A binder for this site on the CopG domain-containing ribbon-helix-helix protein from Leptolyngbyales faced a mixed chemical problem. The target's helices presented leucine, isoleucine and tryptophan among charged and polar side chains, while nearby loops exposed both hydrocarbon and backbone. Covering such a surface means shielding its nonpolar parts from water without leaving polar groups unpaired. All structures and binding outcomes here came from predicting complexes and scoring their interfaces, and none was measured.

Target sequence: MPKKGQKKIRGQPEIYDEVKGQVSLSMTRTGVRGLDELAVTLGLSRSEFVEQVGRRFITVLSLEDRETIRQALRQLITVTQDELLGQNLFEGRKPERDRATVLHQQMTQWQHLLSKLGE

Starting minibinder sequence: SEQQRAYRLLARYLESLMRQAGRELAEKFDNGELEELLEEFADLADRYKRDGEISEEQIIQLLSVAMKVIDKFEELEERARRRRQ

Co-folded model of the target and the binder:
Amino acid sequence: MPKKGQKKIRGQPEIYDEVKGQVSLSMTRTGVRGLDELAVTLGLSRSEFVEQVGRRFITVLSLEDRETIRQALRQLITVTQDELLGQNLFEGRKPERDRATVLHQQMTQWQHLLSKLGE
Amino acid sequence: SEQQRAYRLLARYLESLMRQAGRELAEKFDNGELEELLEEFADLADRYKRDGEISEEQIIQLLSVAMKVIDKFEELEERARRRRQ
Repeated sequence: MPKKGQKKIRGQPEIYDEVKGQVSLSMTRTGVRGLDELAVTLGLSRSEFVEQVGRRFITVLSLEDRETIRQALRQLITVTQDELLGQNLFEGRKPERDRATVLHQQMTQWQHLLSKLGE
Repeated sequence: SEQQRAYRLLARYLESLMRQAGRELAEKFDNGELEELLEEFADLADRYKRDGEISEEQIIQLLSVAMKVIDKFEELEERARRRRQ
């Protein structure tokens, strides 16, 4: 089938230009259920989820890697909190207050991301 | 270094989230602001891959754009939910 469009966004999954073949896997019911739950969470069919994992479009994180990421976020939050409190930025002039607002927003966003990584 | 490994893992995780957001953009939403944000993320990601290391400033920039994408998706999903009700 000829391709009509181009990808507009760098770093996004490419449209596959390959013929799909059938692959058989032996799995337990528990394993299949877990796989299907992950796929549904991402809005994907089982086969598309497996395809994207194999193409590395979906990154599989070990529990250790997930904790490494969480620790990096905590360190960023700690450094930012120390700056915010140590320089008393909210009680400064407008440039200091504007920076304090940005830093506080960043910390809030990173705490949100930490929560997503804890589940 | 351990910090660089941690930043690379974080960047890879963020890239995974942006790839899923891009697929959802193509399937559920057609939104130019999201396209621009995803392009901005891709530009930032290309820079650290070229440089070979990820500075604290760079990871904070990646996080900033990624969270904008996440926030915009949550807004669009909330709007879509309200229309269906």

In the 85-residue starting design, helix 1 laid L9, L10 and Y13 across target L61, I69 and their neighbours. Helix 3 set I60, L63 and M67 against the region around target W110, and acidic residues on helix 2 paired with target R10. This design was the initial running best.

The first variant, Y13H with E24K and E39V, was predicted to bind worse. On helix 1, histidine kept the tyrosine's contacts with target L61 and L117 but no longer reached I69. Valine on helix 2 gave up a salt bridge to target R10, and position 24 had no lasting partner in either form. The losses apparently outweighed new contacts from binder Y7 to target A72 and from binder R19 to the target F57 backbone.

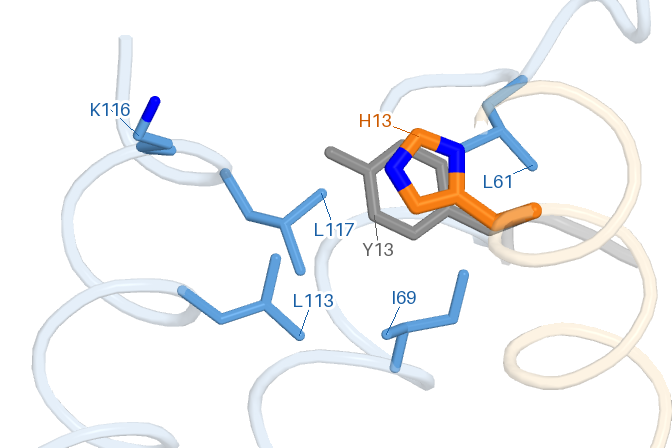
Y13H beside target L61, I69 and L117, with the old side chain gray, the new one orange and target residues blue. Only one of the repeated predictions is pictured each time, with dashes for its possible hydrogen bonds; the text follows the consensus of the predictions, so the two can differ.

Combining R19H, E24I, E27R and D71Y gave a variant that was superior by the score. Position 19 exchanged target P13 for F57. On helix 3, where aspartate had only grazed target Q109, tyrosine lay against Q109 and H112, plausibly helped by its longer reach and broad ring. Binder I24 found no regular partner, and R27 just brushed target G43. Hydrogen bonds also appeared from binder S16 to the backbone of target F57 and T59, and from binder Q20 to target Q52. No mutation could be credited alone, and all four passed into the running best.

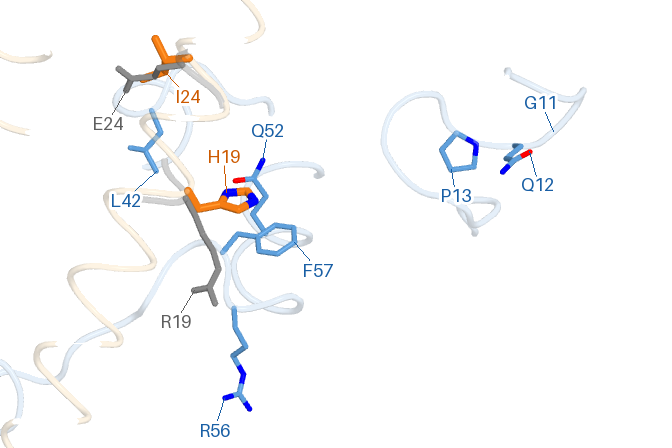
R19H and E24I, with target P13, L42, Q52 and F57.

Y13E, I70N and E74A together were far inferior by the score, and no reliable binding geometry emerged. Binder Y13 had covered target L61 and L117, I70 had rested on target K116, and E74 had hydrogen-bonded to target H112 while pairing with K116. Placing a carboxylate among leucines was probably costly, as was weakening the hold of helix 3.

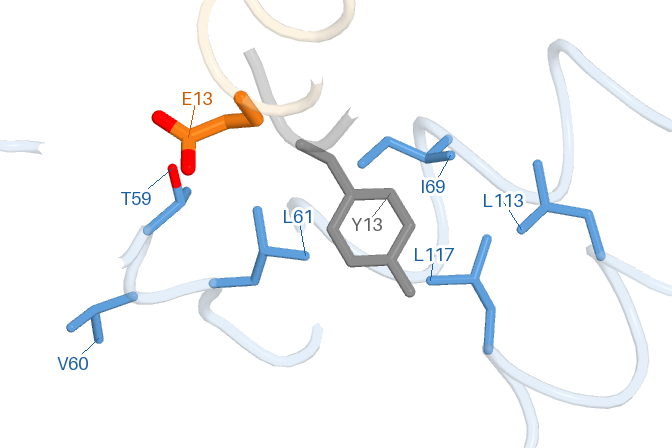
Y13E laid onto the earlier design's pose, near target L61, I69 and L117.

Predicted binding was much worse with A6H, I60H and Y71W. The complex was too uncertain for new contacts to be read. Previously, binder A6 had skimmed target T68 and A72, I60 had met target L76 and W110, and Y71 had covered target Q109 and H112. A polar imidazole may have been a poor replacement for isoleucine on that nonpolar patch.

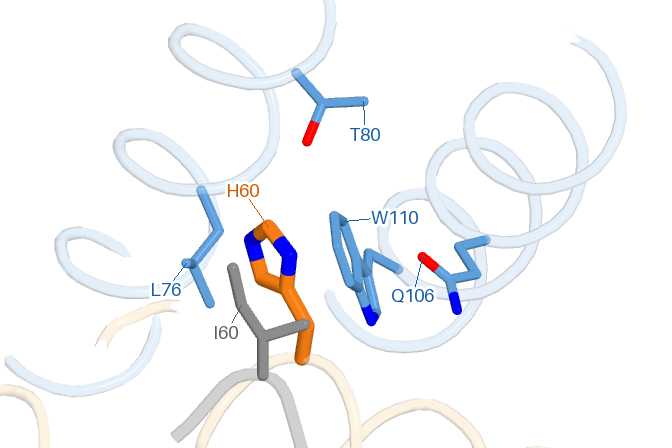
I60H, with target L76, T80, Q106 and W110.

A variant carrying R5H, L9Q, L10V and S16Q was greatly inferior by the score and could not be placed with confidence. These helix 1 mutations replaced the arginine paired with target D65, both leucines lying on target I69, and the serine bonded to the target backbone at F57 and T59. Glutamine was perhaps too polar for position 9 and too long for position 16.

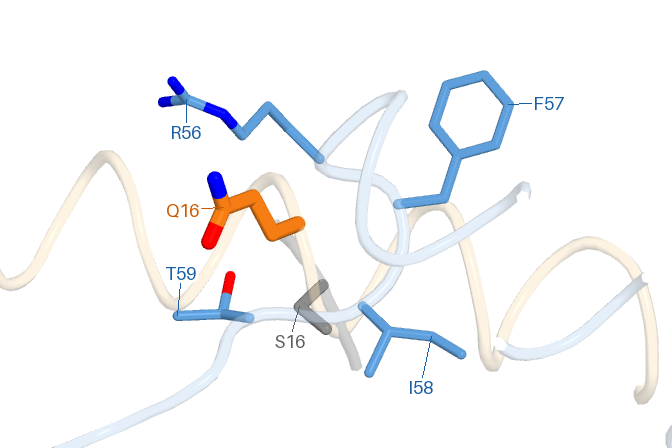
S16Q superimposed on the earlier design's pose, beside target R56, F57, I58 and T59.

With E56I, M67Q and Y71K, the design was predicted to bind far worse. Position 56 still touched target L76. Glutamine at 67, however, kept only target Q109, where methionine had also reached H112 and L113, and lysine retained none of the tyrosine's contacts. Binder I70 and E74 lost contact with target K116 and H112 respectively, suggesting that the more polar side chains loosened this whole stretch of helix 3.

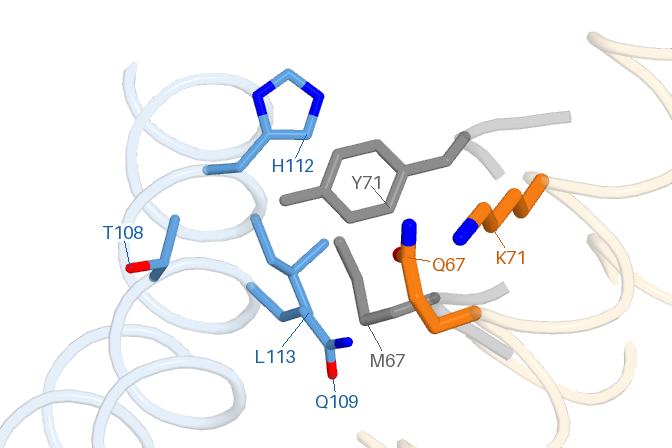
M67Q and Y71K, with target Q109, H112 and L113.

The score put L9F, L10Q and E74R far below the running best. No dependable pose was found, so only the earlier contacts offered clues. Both binder leucines had lain against target I69, where one replacement added bulk and the other polarity. Arginine at 74 reversed the charge that had complemented target K116.

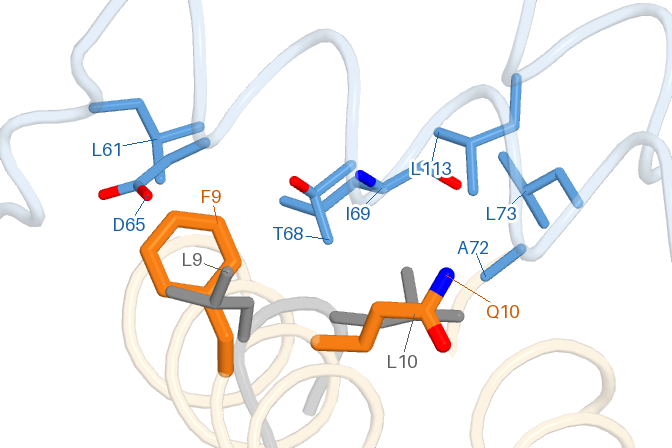
L9F and L10Q laid onto the earlier design's pose, near target D65, T68, I69 and L73.

R5K, A6G, L9Y and Y13N produced much worse predicted binding and left the binder's placement unresolved. Lysine preserved the charge that had paired with target D65, but glycine tends to destabilize helices. Tyrosine may have crowded the leucine's seat on target D65, T68 and I69, while asparagine offered little to replace the ring on target L61 and L117.

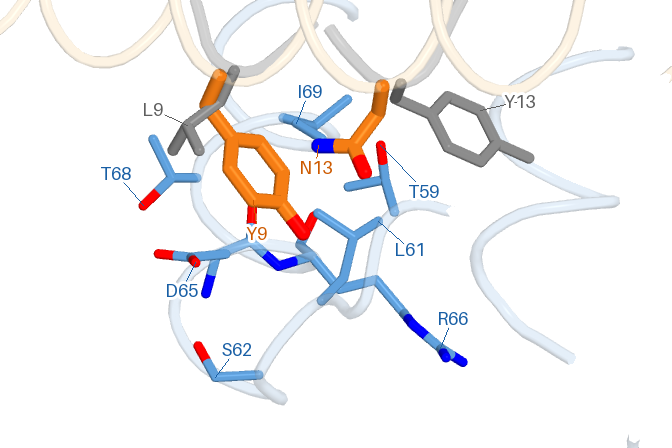
L9Y and Y13N overlaid on the earlier design's pose, with target L61, D65, T68 and I69.

The variant with L9Y, S16T and E74R was inferior by a wide margin in the score, again without a trustworthy complex. Threonine kept a hydroxyl but added a methyl where serine had approached the target backbone at F57 and T59. Its effect could not be separated from the larger ring at binder position 9 or the reversed charge opposite target K116.

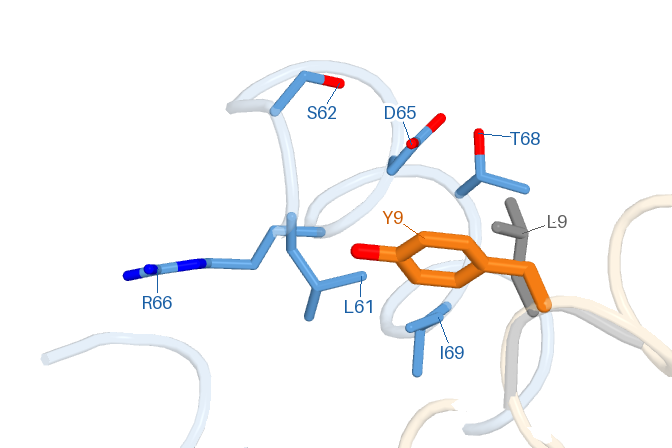
L9Y laid onto the earlier design's pose, beside target D65, T68 and I69.

Introducing R5Y, L63F, M67V and Y71M made predicted binding far worse, and the pose was uncertain. Tyrosine removed the charge facing target D65. On helix 3, all the replacements were hydrophobic, so shape may have mattered: phenylalanine was bulkier than the leucine on target L73 and W110, valine was shorter than the methionine spanning target Q109, H112 and L113, and position 71 lost its ring.

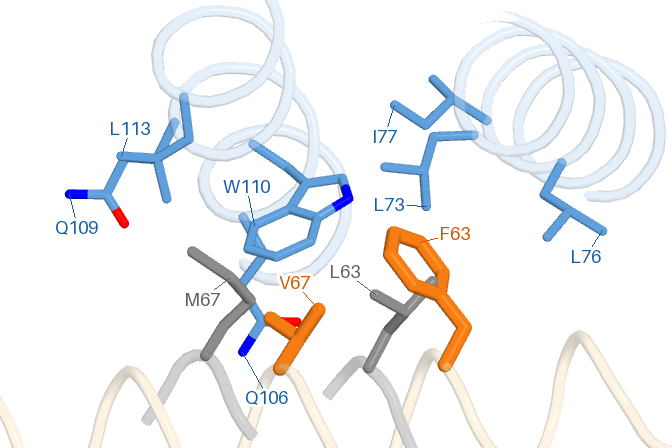
L63F and M67V, with target L73, Q109, W110 and L113.

S16Y, R23V, I70R and E74K yielded a variant far inferior by the score. The binder shifted, and its Y16 touched target I58 and T59 without serine's backbone hydrogen bonds. Binder R23 had bonded to the target L42 backbone and leaned on L44, whereas valine met target I9 instead. Binder R70 hydrogen-bonded to target H112 but brought positive charge close to K116, and binder K74 disengaged. With the hydrogen bonds of binder Q20 also gone, lost polar pairing was a likely cause.

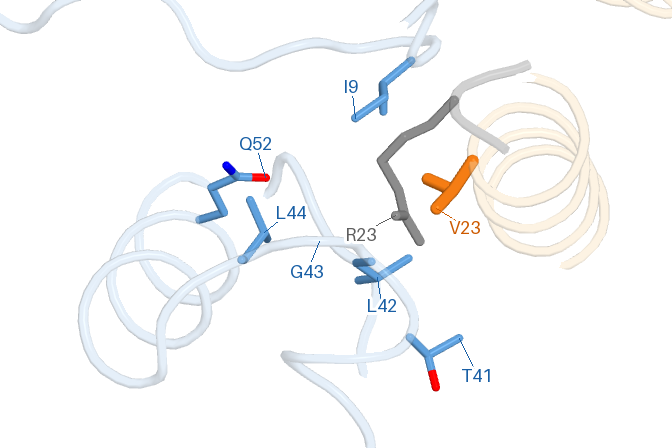
R23V, with target I9, L42, G43 and L44.

The combination of R23W, L63I and I70W was predicted to bind worse. Tryptophan at 23 left the target's L42 and L44 for Q52, giving up a backbone hydrogen bond. Isoleucine at 63 kept target W110 but traded L73 for L113, and tryptophan at 70 stayed on target K116. Binder Y71 bonded to target H112 in place of binder E74, while packing on target Q109 and L113 thinned. The new contacts seemingly fell short of the old.

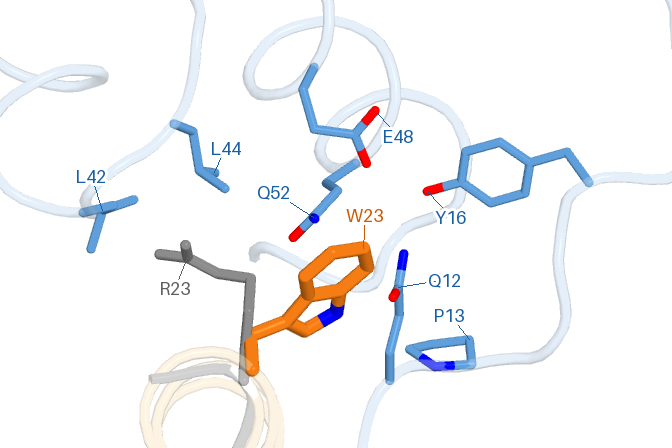
R23W, with target L42, L44, E48 and Q52.

By the score, Y13R with I60L and E74Q was much inferior, and no convincing arrangement was obtained. Arginine introduced charge where tyrosine had covered target L61 and L117, and glutamine could not form the salt bridge to target K116. Either might have masked the effect of the subtler change at binder position 60, opposite target L76 and W110.

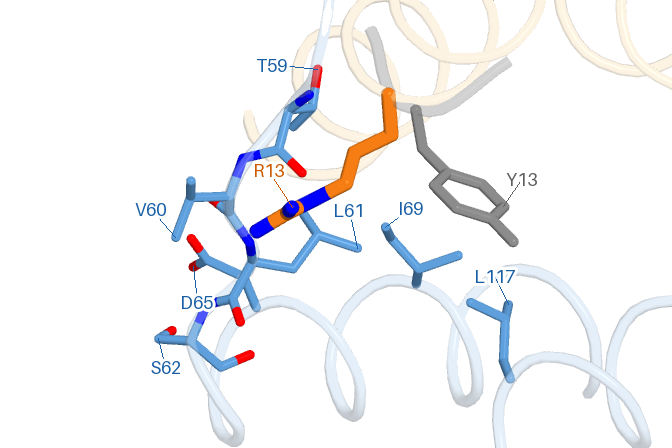
Y13R superimposed on the earlier design's pose, near target L61, I69 and L117.

A6H, L9Y and I60F were together predicted to bind far worse. Each put a ring in place of a smaller aliphatic side chain, the first two near target T68 and the third at target L76 and W110. Crowding was a reasonable suspicion, though the modelled complex was too doubtful to confirm it.

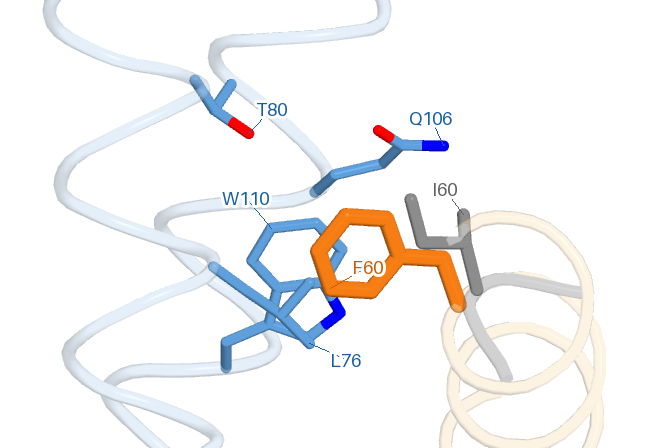
I60F laid onto the earlier design's pose, beside target L76, Q106 and W110.

The variant bearing R12E, H19Y and S64D was predicted to bind better. Binder R12 had stood close to the like-charged target R56, and glutamate turned that encounter into a salt bridge. Tyrosine at 19 kept target F57, extended onto I58 and Q52, and hydrogen-bonded to Q52. Aspartate at 64 bonded to target Q106, where serine had merely grazed Q109. Binder Q20 exchanged its hydrogen bonds to target Q52 and F57 for packing against L42, while binder R23 added contact with target L42 and a bond to the G43 backbone. Each mutation gained a suitable partner, so any might have contributed, and all three entered the running best.

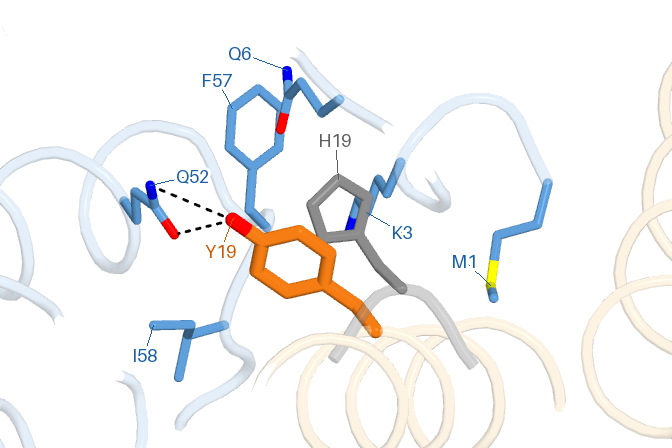
H19Y, with target Q52, F57 and I58.

Against this new running best, E12D, Y19P, D46S and E74R were far inferior by the score. The shorter aspartate lost target R56 despite keeping its charge. Proline, which disrupts helices, retained only a glancing contact with target F57. Arginine at 74 faced target K116 with like charge, and position 46 remained without a steady partner. The binder moved, picking up nonpolar contacts elsewhere, but its S16 and R23 lost their backbone bonds to target T59 and L42.

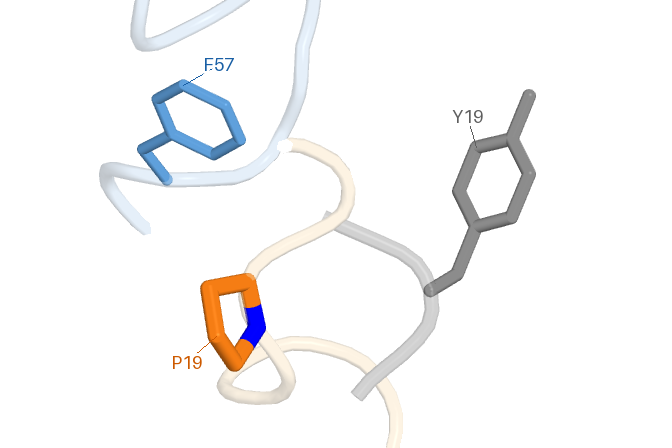
Y19P beside target F57, with the old binder laid onto the new pose.

L10W, L63V and I70Y led to much worse predicted binding. Tryptophan spread from target I69 onto A72, L73 and L76, and tyrosine added a hydrogen bond to target K116. Yet valine at 63 lost target L73 and scarcely reached W110. Binder R5 also lost its salt bridge to target D65, and target H112 lost its packing with binder M67 and its hydrogen bond to binder E74. The large rings may have made their contacts at the expense of the surrounding fit.

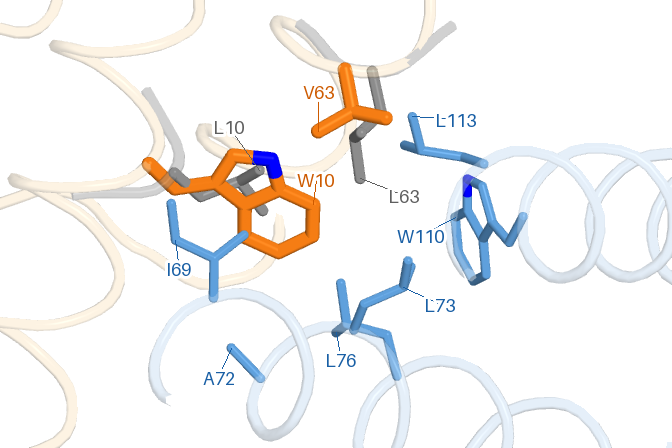
L10W and L63V, with target I69, L73, L76 and W110.

A variant with Y13W, Y19H and F41I was greatly inferior by the score. Tryptophan kept the tyrosine's partners and added target L113, but histidine at 19 held only target F57, surrendering Q52 and I58. The salt bridge to target R56, the bond to the target G43 backbone and contact with target T41 also disappeared. Binder position 41 had no lasting target contact either way, so any effect there was presumably indirect. The result was consistent with a preference for Y19 but did not isolate it.

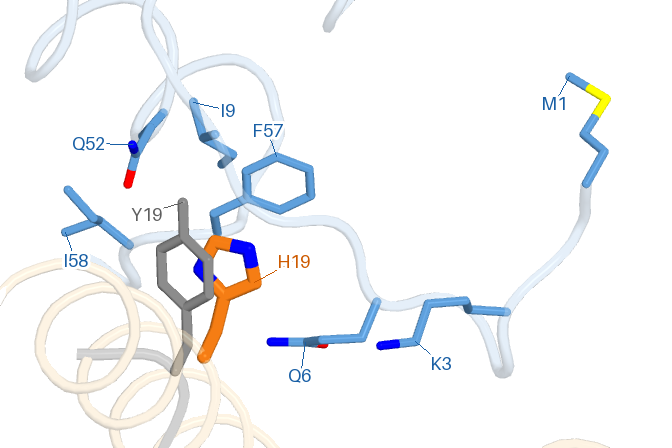
Y19H, with target Q52, F57 and I58.

The best design overall was therefore the variant that introduced R12E, H19Y and S64D. Relative to the start it carried R12E, R19Y, E24I, E27R, S64D and D71Y, and it was predicted to bind better, with a confidently modelled interface.

Final sequence: SEQQRAYRLLAEYLESLMYQAGRILARKFDNGELEELLEEFADLADRYKRDGEISEEQIIQLLDVAMKVIYKFEELEERARRRRQ

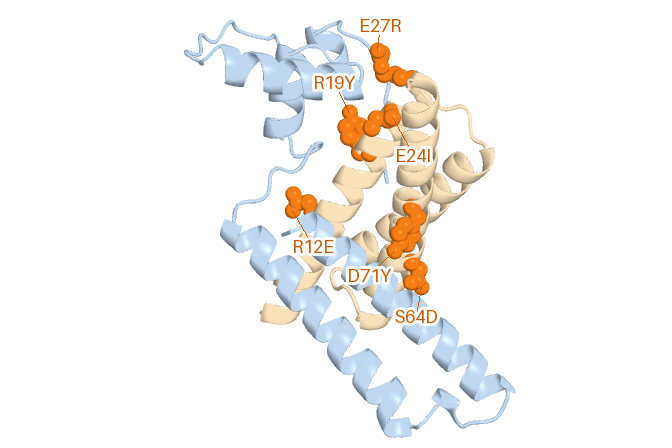
The whole final complex, with the target pale blue, the binder pale orange and side chains that differ from the start as orange spheres.

The predictions favored a binder that met this target with two helices of closely fitted nonpolar side chains. On helix 1, L9, L10 and Y13 covered the patch around target L61 and I69. On helix 3, I60, L63 and M67 covered target L73, L76, W110 and L113. Tyrosines appeared to suit the mixed surfaces, with binder Y19 at target Q52, F57 and I58, and binder Y71 at target Q109 and H112.

Around that packing, the predictions favored matched polar groups: a positive charge at binder position 5 for target D65, glutamates at 12 and 74 for target R56 and K116, and a hydrogen-bond acceptor at 64 for target Q106. A small serine at 16 and a long arginine at 23 engaged the target's loop backbone. The predictions disfavored variants that made the hydrophobic positions polar, enlarged the aliphatic ones into rings, shortened positions 63 or 67, put proline in helix 1, or set positive charge against target K116. Because the mutations always came in groups, these preferences remained inferences about how the side chains worked together.